Designing a small helical binder for a bacterial rhodanese domain

The chemical problem at this site was to cover exposed hydrocarbon and aromatic groups without stranding the polar and charged groups around them. Burying a greasy patch generally pays, whereas taking water from a charge without supplying a partner is costly. The target was a bacterial rhodanese domain-containing protein.

Target sequence: MRSILDAKTPVAVVDARTAQYDDGKRISGAISLPADSSTEAIEKALPDKNQLVVTYCSNLKCPASKILSEKLIEMGYKNVLKYPDGLEGWLQAGQPAAEASKPM

The starting point was a 90-residue minibinder: MEEEVEELIKELEKYAKDPEVVKQLRKLFKKALKKAKEKGVDVEEVMENFYTFLETILAVMRSGGEFNNEPEMVKNLARYLEKRFGLDLS

Modelled complex:
């Protein structure tokens, strides 16, 4: 699967986990956009409100992806999907993951 | 890549609530390839955009998500491609 972080794709996949739950492993191409991000940070990360945005977090029990998706909809983002299985489901399906940019 | 994108469009038929959305997406794909060839833009990159779009949607659908805003998704993809590649897809 190609990296969504090429910045020239029609989809933004965003990891809604807050920093304390973010282990650095991420769906390939996804960017970090924690559910507690300010509206300014969100608009900087997602400047095109017509772009398809997919939110996810760890698994079905994690609320962060729903919280972020609802905030995006309130902000006027036109197409927001929530990936309910999250990172765990992605990995269990054998799909590629990447480490986030190394913290070091 | 064209065959891979067409297979993803075909798989989307299993999840779409409105089959007209899939027909419109297929028409958009064919038109985008034609316009990209005419304008001399990178046809493979246009196909990669379709692949990423479809694979992401299918990942959501396979996990039990719903295919919401189906007509709007096709329009938004078209707007994105027009802006990025300078194509006329209307």
């Amino acid at each position: 699967m190609r990296s969504i972080l090429d910045a020239k794709t029609p989809v933004a996949v965003v990891d809604a986990r807050t920093a304390q739950y973010d282990d650095g492993k991420r769906i390939s191409g996804a960017i970090s956009l924690p559910a507690d991000s300010s509206t300014e940070a969100i608009e900087k990360a997602l400047p095109d409100k017509n772009q398809l945005v997919v939110t996810y977090c760890s698994n079905l029990k994690c609320p962060a992806s729903k919280i972020l998706s609802e905030k995006l909809i309130e902000m006027g983002y036109k197409n927001v999907l929530k990936y309910p299985d999250g990172l765990e489901g992605w990995l269990q399906a054998g799909q590629p993951a990447a480490e986030a940019s190394k913290p070091m | 890549m064209e065959e891979e994108v067409e297979e993803l469009i075909k798989e989307l038929e299993k999840y779409a609530k409105d089959p007209e959305v899939v027909k419109q997406l297929r028409k958009l794909f064919k038109k985008a390839l034609k316009k990209a060839k005419e304008k001399g833009v990178d046809v493979e990159e246009v196909m990669e955009n379709f692949y990423t779009f479809l694979e992401t949607i299918l990942a959501v659908m396979r996990s039990g998500g719903e295919f919401n805003n189906e007509p709007e998704m096709v329009k938004n993809l078209a707007r994105y491609l027009e802006k990025r590649f300078g194509l006329d897809l209307s």

All structures and binding effects here were computed, and would need confirming at the bench.

In the starting model, the binder's third helix lay across target Pro10, Val11, Leu52, Val54, Leu81, Tyr83 and Trp90, while its fourth helix reached the target's Lys8–Pro10 stretch. Each trial modified the working design, meaning the best one so far. Substitutions always refer to the binder.

Trial 1. Glu72Asp and Tyr80Phe changed the fourth helix, where Glu72 grazed target Asn79 and Tyr80 hydrogen-bonded to the backbone of target Lys8 and Thr9. Assuming the binder acquired both, the complex was predicted to be about as stable as before, and neither was kept. Phe80 lacked the bonding hydroxyl but packed against target Lys8, Thr9 and Pro10. Ring packing, with small gains elsewhere, may have covered the loss.

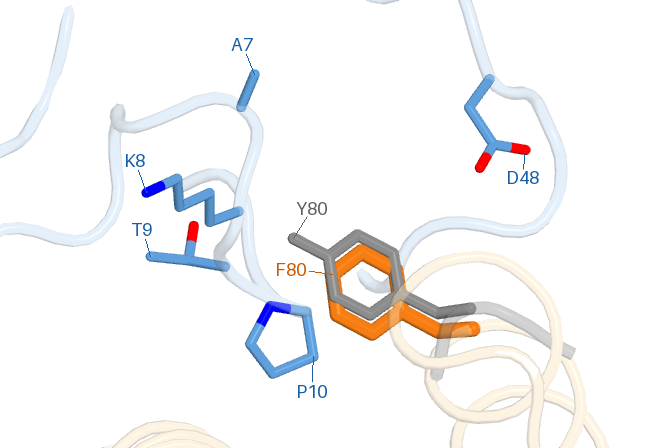
Tyr80Phe near target Lys8, Thr9 and Pro10, with the old side chain gray, the new one orange and target residues blue. The close-ups each come from a single predicted structure, whose polar contacts are dashed; the description keeps to bonds found in a majority of the models.

Trial 2. Glu48Gln, Ala59Ile, Gly65Leu and Glu72Asp came together. Glu48 had formed a salt bridge with target Arg2, Ala59 had rested on target Trp90, and Gly65 and Glu72 had only brushed the target. Here the substitutions lowered predicted binding sharply and were dropped. No reliable pose emerged, so the lost charge pair and the added bulk remained only suspects.

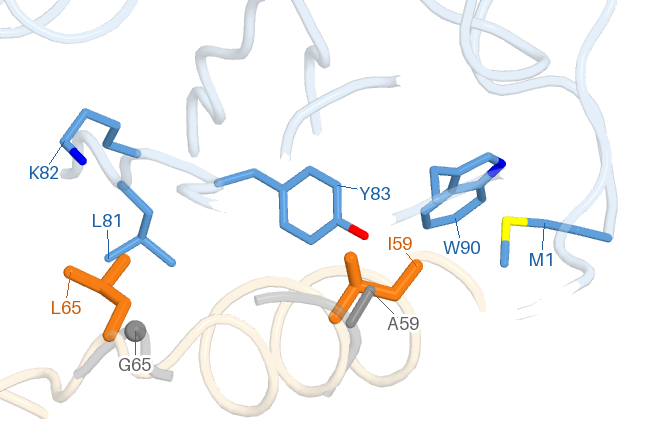
Ala59Ile and Gly65Leu overlaid on the earlier pose, near target Leu81, Tyr83 and Trp90.

Trial 3. Next came Phe53Met, Glu55Asp and Arg84Gln. Phe53 had covered target Pro10, Val11 and Leu52, Glu55 had skimmed target Gln95, and Arg84 had bonded to the target's Lys8 backbone. The modelled interaction gained strength, and this became the working design. Met53 kept all three partners, while Asp55 and Gln84 made little or no contact. Binder Ser63 gained a hydrogen bond to target Asp85. Flexible methionine may have let the helix settle better, though its effect was not isolated.

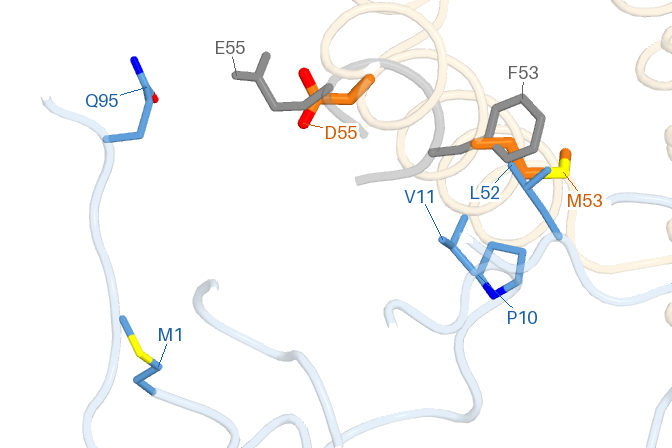
Phe53Met and Glu55Asp with target Pro10, Val11, Leu52 and Gln95.

Trial 4. Met53Asp and Gly65Ile replaced that methionine and a loop glycine lying loosely beside target Lys82 and Pro84. The pair was predicted to render the binder far less potent and was discarded. The model gave no trustworthy placement. A carboxylate would suit the greasy patch poorly, and isoleucine might have strained the loop.

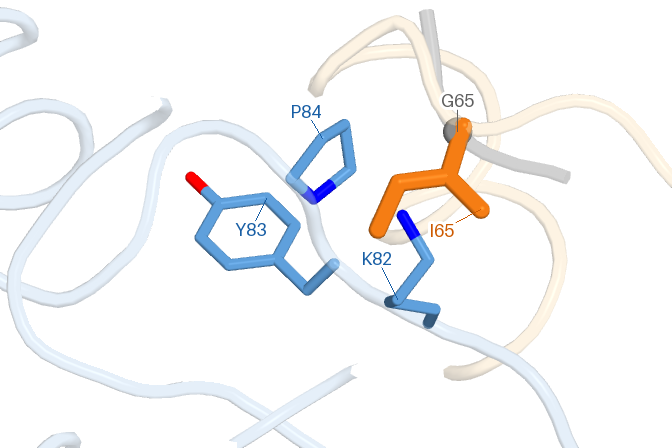
Gly65Ile overlaid on the earlier pose, beside target Lys82, Tyr83 and Pro84.

Trial 5. Asn49His and Ala59Asp altered a residue touching target Pro10 and another now just skirting target Tyr83. Predicted affinity stayed about the same, so the working design stood. His49 added packing and a backbone hydrogen bond at target Lys8, but binder Thr52 lost target Val11. Asp59 remained peripheral, which perhaps made its charge tolerable.

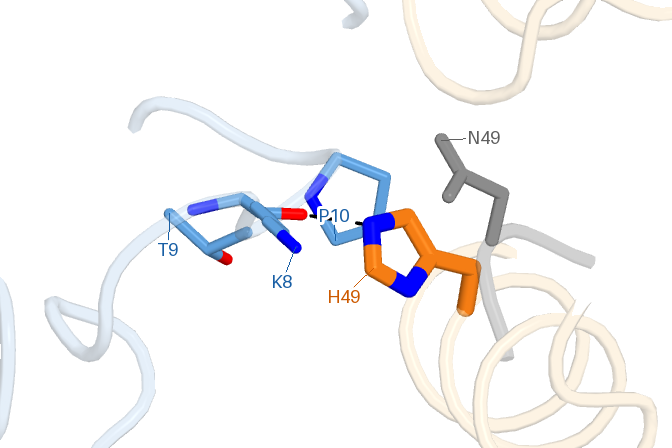
Asn49His beside target Lys8, Thr9 and Pro10.

Trial 6. Thr56Tyr, Val60Ala and Tyr80Trp redistributed bulk. On the target, Thr56 had touched Val11 and Val54; Val60 had touched Val54, Leu81 and Tyr83; and Tyr80 had touched Pro10, Asn50 and Gln51. The short version was better predicted binding, and all three were kept. Tyr56 reached target Val11, Val13, Ile27 and Trp90 and bonded to the target's Ser28 backbone. Trp80 spread over target Lys8, Thr9, Pro10 and Gln51. The larger rings probably buried more surface, with Ala60 perhaps making room one helical turn from Tyr56.

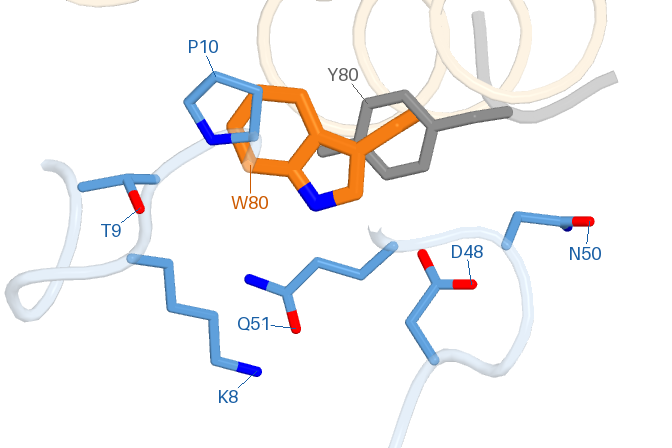
Tyr80Trp among target Lys8, Thr9, Pro10, Asn50 and Gln51.

Trial 7. Ala60Ile and Ser63Met enlarged two small residues. Ala60 had sat against target Leu81 and Tyr83, and Ser63 had bonded to both backbone and side chain of target Asp85. With both, the complex was expected to be much less stable, and they were rejected. The pose was uncertain, but methionine could not replace serine's hydroxyl, and either side chain might have crowded the interface.

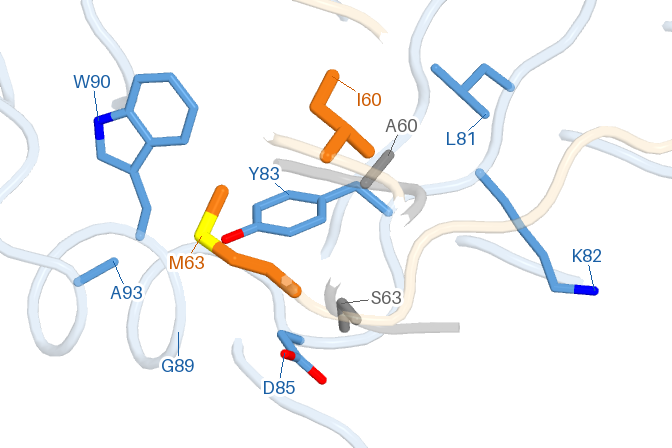
Ala60Ile and Ser63Met near target Leu81, Tyr83 and Asp85.

Trial 8. Ala59Glu and Ala60Val changed adjacent alanines that together contacted target Leu81, Tyr83 and Trp90. Here computed binding fell steeply, and neither was retained. No dependable pose resulted. Valine at 60 and an acid at 59 had each been accommodated earlier, so the arrival of Tyr56 may have tightened this region.

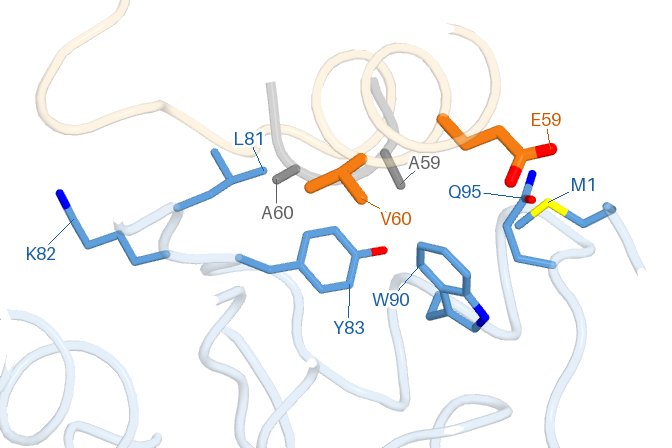
Ala59Glu and Ala60Val near target Leu81, Tyr83 and Trp90.

Trial 9. Asn68Glu and Leu77Ser affected a loop asparagine bonded to the backbone of target Lys78 and Val80, and a leucine resting on target Pro10. The predicted interaction lost a great deal of strength, and the pair was set aside. Placement was unreliable. Glutamate cannot donate hydrogen bonds as the amide can, and serine offers little greasy surface, so either could have been responsible.

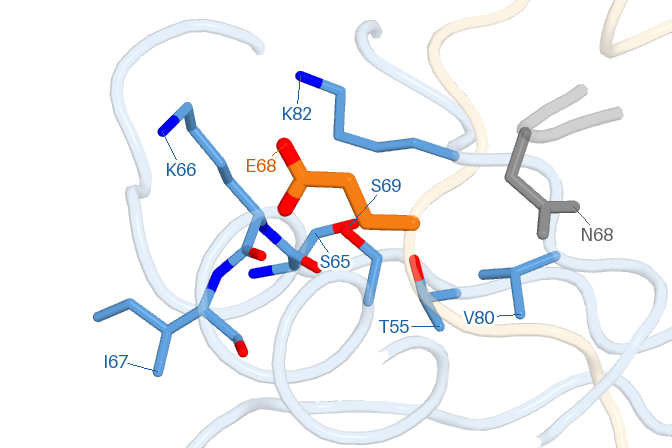
Asn68Glu overlaid on the earlier pose, near target Ser69, Val80 and Lys82.

Trial 10. Ala60Phe came with Met73Asn and Phe85Met. Ala60 had faced target Leu81 and Tyr83, Met73 had touched target Asn79, and Phe85 had no regular partner. The modelled binder became far less potent, and the set was dropped. Without a credible pose, crowding at 60 was plausible, as was disturbed packing within the binder.

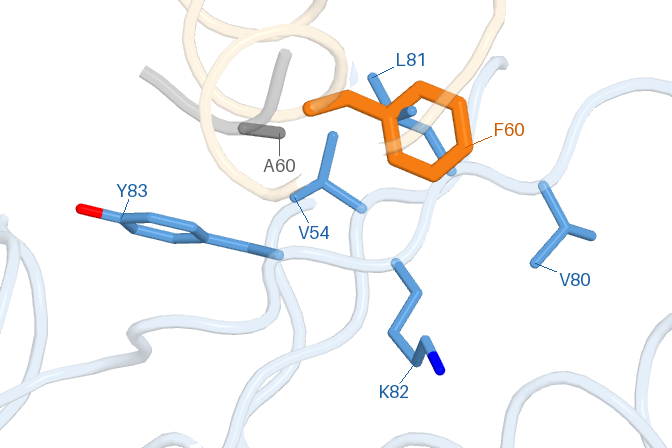
Ala60Phe overlaid on the earlier pose, facing target Val54, Leu81 and Tyr83.

Trial 11. Met53Phe, Ala60Val and Trp80Phe revisited the residues over target Pro10 and Val11, Leu81 and Tyr83, and the Lys8–Pro10 stretch and Gln51, respectively. Predicted affinity went far down, and nothing was kept. Phe53 added target Leu52, but Phe80 lost target Gln51, and binder Val60 and Ile57 both lost target Leu81. Valine may have propped the helix away from the surface.

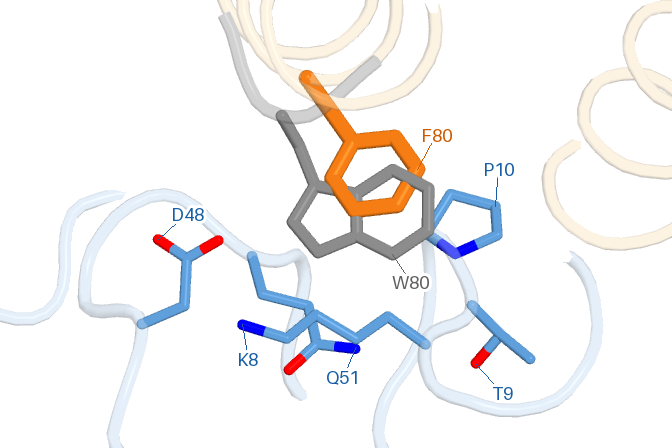
Trp80Phe beside target Lys8, Thr9, Pro10 and Gln51.

Trial 12. Glu38Lys changed a second-helix residue without steady target contact, and Phe67Pro a loop residue lying on target Leu52 and Leu81. The verdict was likely better binding, and both entered the working design. Lys38 stayed off the interface. Pro67 retained target Leu81 while binder Met53 picked up target Leu52, although Tyr56 lost its bond to target Ser28. Proline may have stiffened the loop, since the contacts alone did not explain the gain.

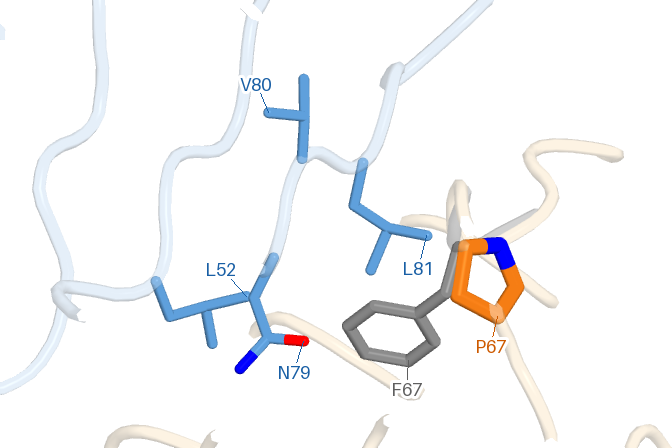
Phe67Pro near target Leu52 and Leu81.

Trial 13. Met53Tyr, Leu58Val and Arg79Asn followed. Met53 had covered target Pro10, Val11 and Leu52, Leu58 had no steady partner, and Arg79 had grazed target Asn50. The resulting complex was predicted to be less stable and was not pursued. Tyr53 kept the same partners, while Val58 and binder Asn79 had no lasting ones. Contacts shifted both ways elsewhere, leaving the cause unclear.

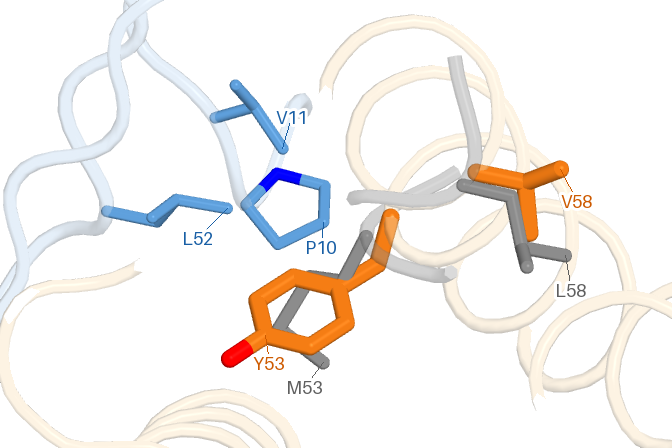
Met53Tyr and Leu58Val with target Pro10, Val11 and Leu52.

Trial 14. Tyr56Val, Gly64Glu, Pro67Gln and Asn76Phe arrived together. On the target, Tyr56 had engaged Val11, Val13 and Trp90, Gly64 had brushed Pro84, Pro67 had touched Leu81, and Asn76 had touched Lys78. Here predicted binding dropped heavily, and all were discarded. No convincing pose remained. Losing the tyrosine's broad coverage was one plausible cause among several.

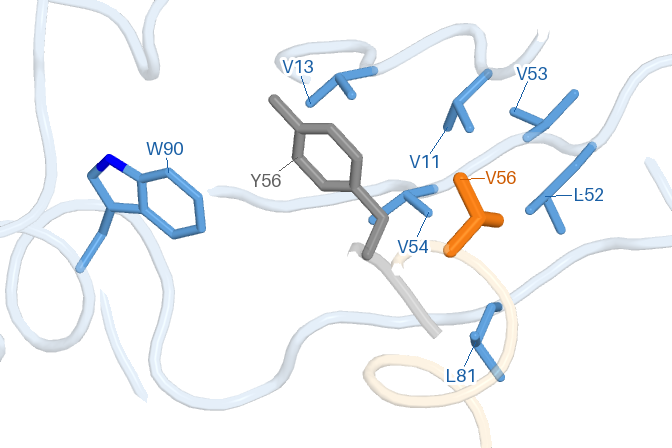
Tyr56Val overlaid on the earlier pose, near target Val11, Val13 and Trp90.

Trial 15. Ile57Thr, Trp80Tyr and Gln84Arg were tried next. On the target, Ile57 had contacted Leu52 and Leu81; Trp80 had contacted Thr9, Pro10, Asn50 and Gln51; and Gln84 had contacted Lys8. The computed interaction lost strength, so the working design stood. Thr57 gave up target Leu52 and Tyr80 gave up target Thr9. That reduced packing probably outweighed Arg84's new bond to the target's Ala7 backbone.

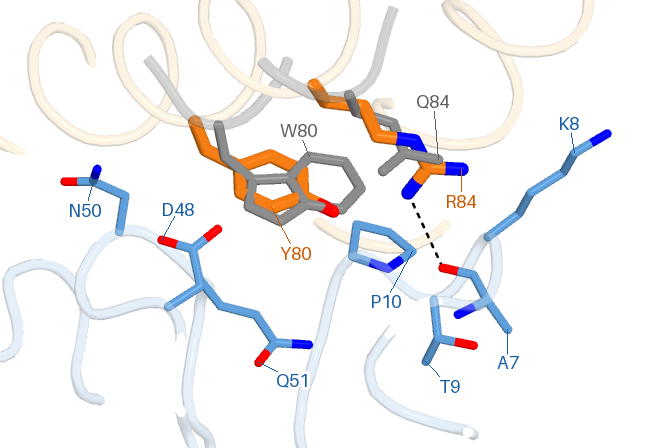
Trp80Tyr and Gln84Arg near target Ala7, Lys8, Thr9 and Pro10.

Trial 16. Val22Ala, Lys34Arg, Asp55Tyr and Gln84Arg changed three residues without steady target contact and the glutamine against target Lys8. They were predicted to make the binder more potent and were kept. Tyr55 hydrogen-bonded to target Gln95, Arg84 lay against target Lys8, and the other two stayed clear of the target. Tyrosine's longer reach may have helped, though it was not tested alone.

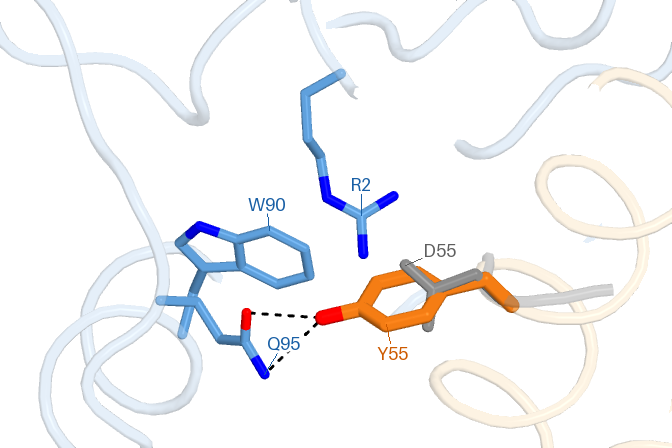
Asp55Tyr near target Arg2, Trp90 and Gln95.

That variant was the overall best, with a confidently modelled interface and far better predicted binding than the start.

Final sequence: MEEEVEELIKELEKYAKDPEVAKQLRKLFKKALRKAKKKGVDVEEVMENFYTMLYYILAAMRSGGEPNNEPEMVKNLARWLEKRFGLDLS

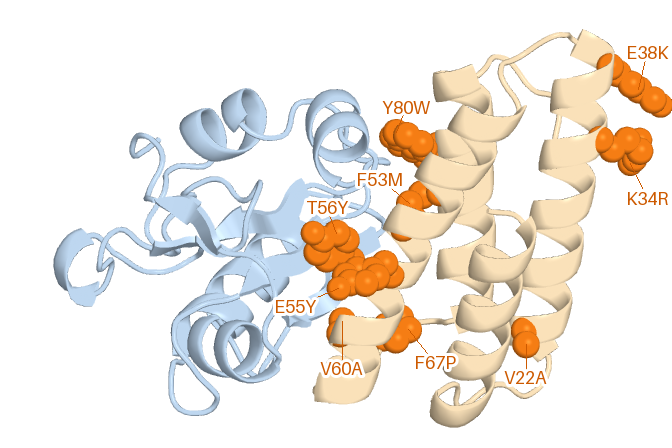
The final complex, with the target pale blue, the binder pale orange and side chains that differ from the start as orange spheres.

The predictions favored a hydrophobic third-helix face: Met53 over target Pro10, Val11 and Leu52, Ile57 over target Leu52 and Leu81, and a large aromatic, Tyr56, over target Val11, Val13 and Trp90. Beside these they favored small alanines at 59 and 60, and the loop's Pro67 against target Leu81. Trp80 supplied a second broad ring over target Thr9, Pro10 and Gln51.

At the rim, the favored groups were polar ones with partners: Ser63 with target Asp85, Tyr55 with target Gln95, Asn76 with the target's Lys78 backbone, and Lys83 in a salt bridge with target Asp48.

Because substitutions always came in groups, the cautions were tentative. The predictions argued against enlarging 60 once Tyr56 was present, putting charge at 53, shrinking 56, 57 or the tryptophan at 80, removing the hydroxyl at 63, and replacing the glycines at 64 and 65 with larger residues.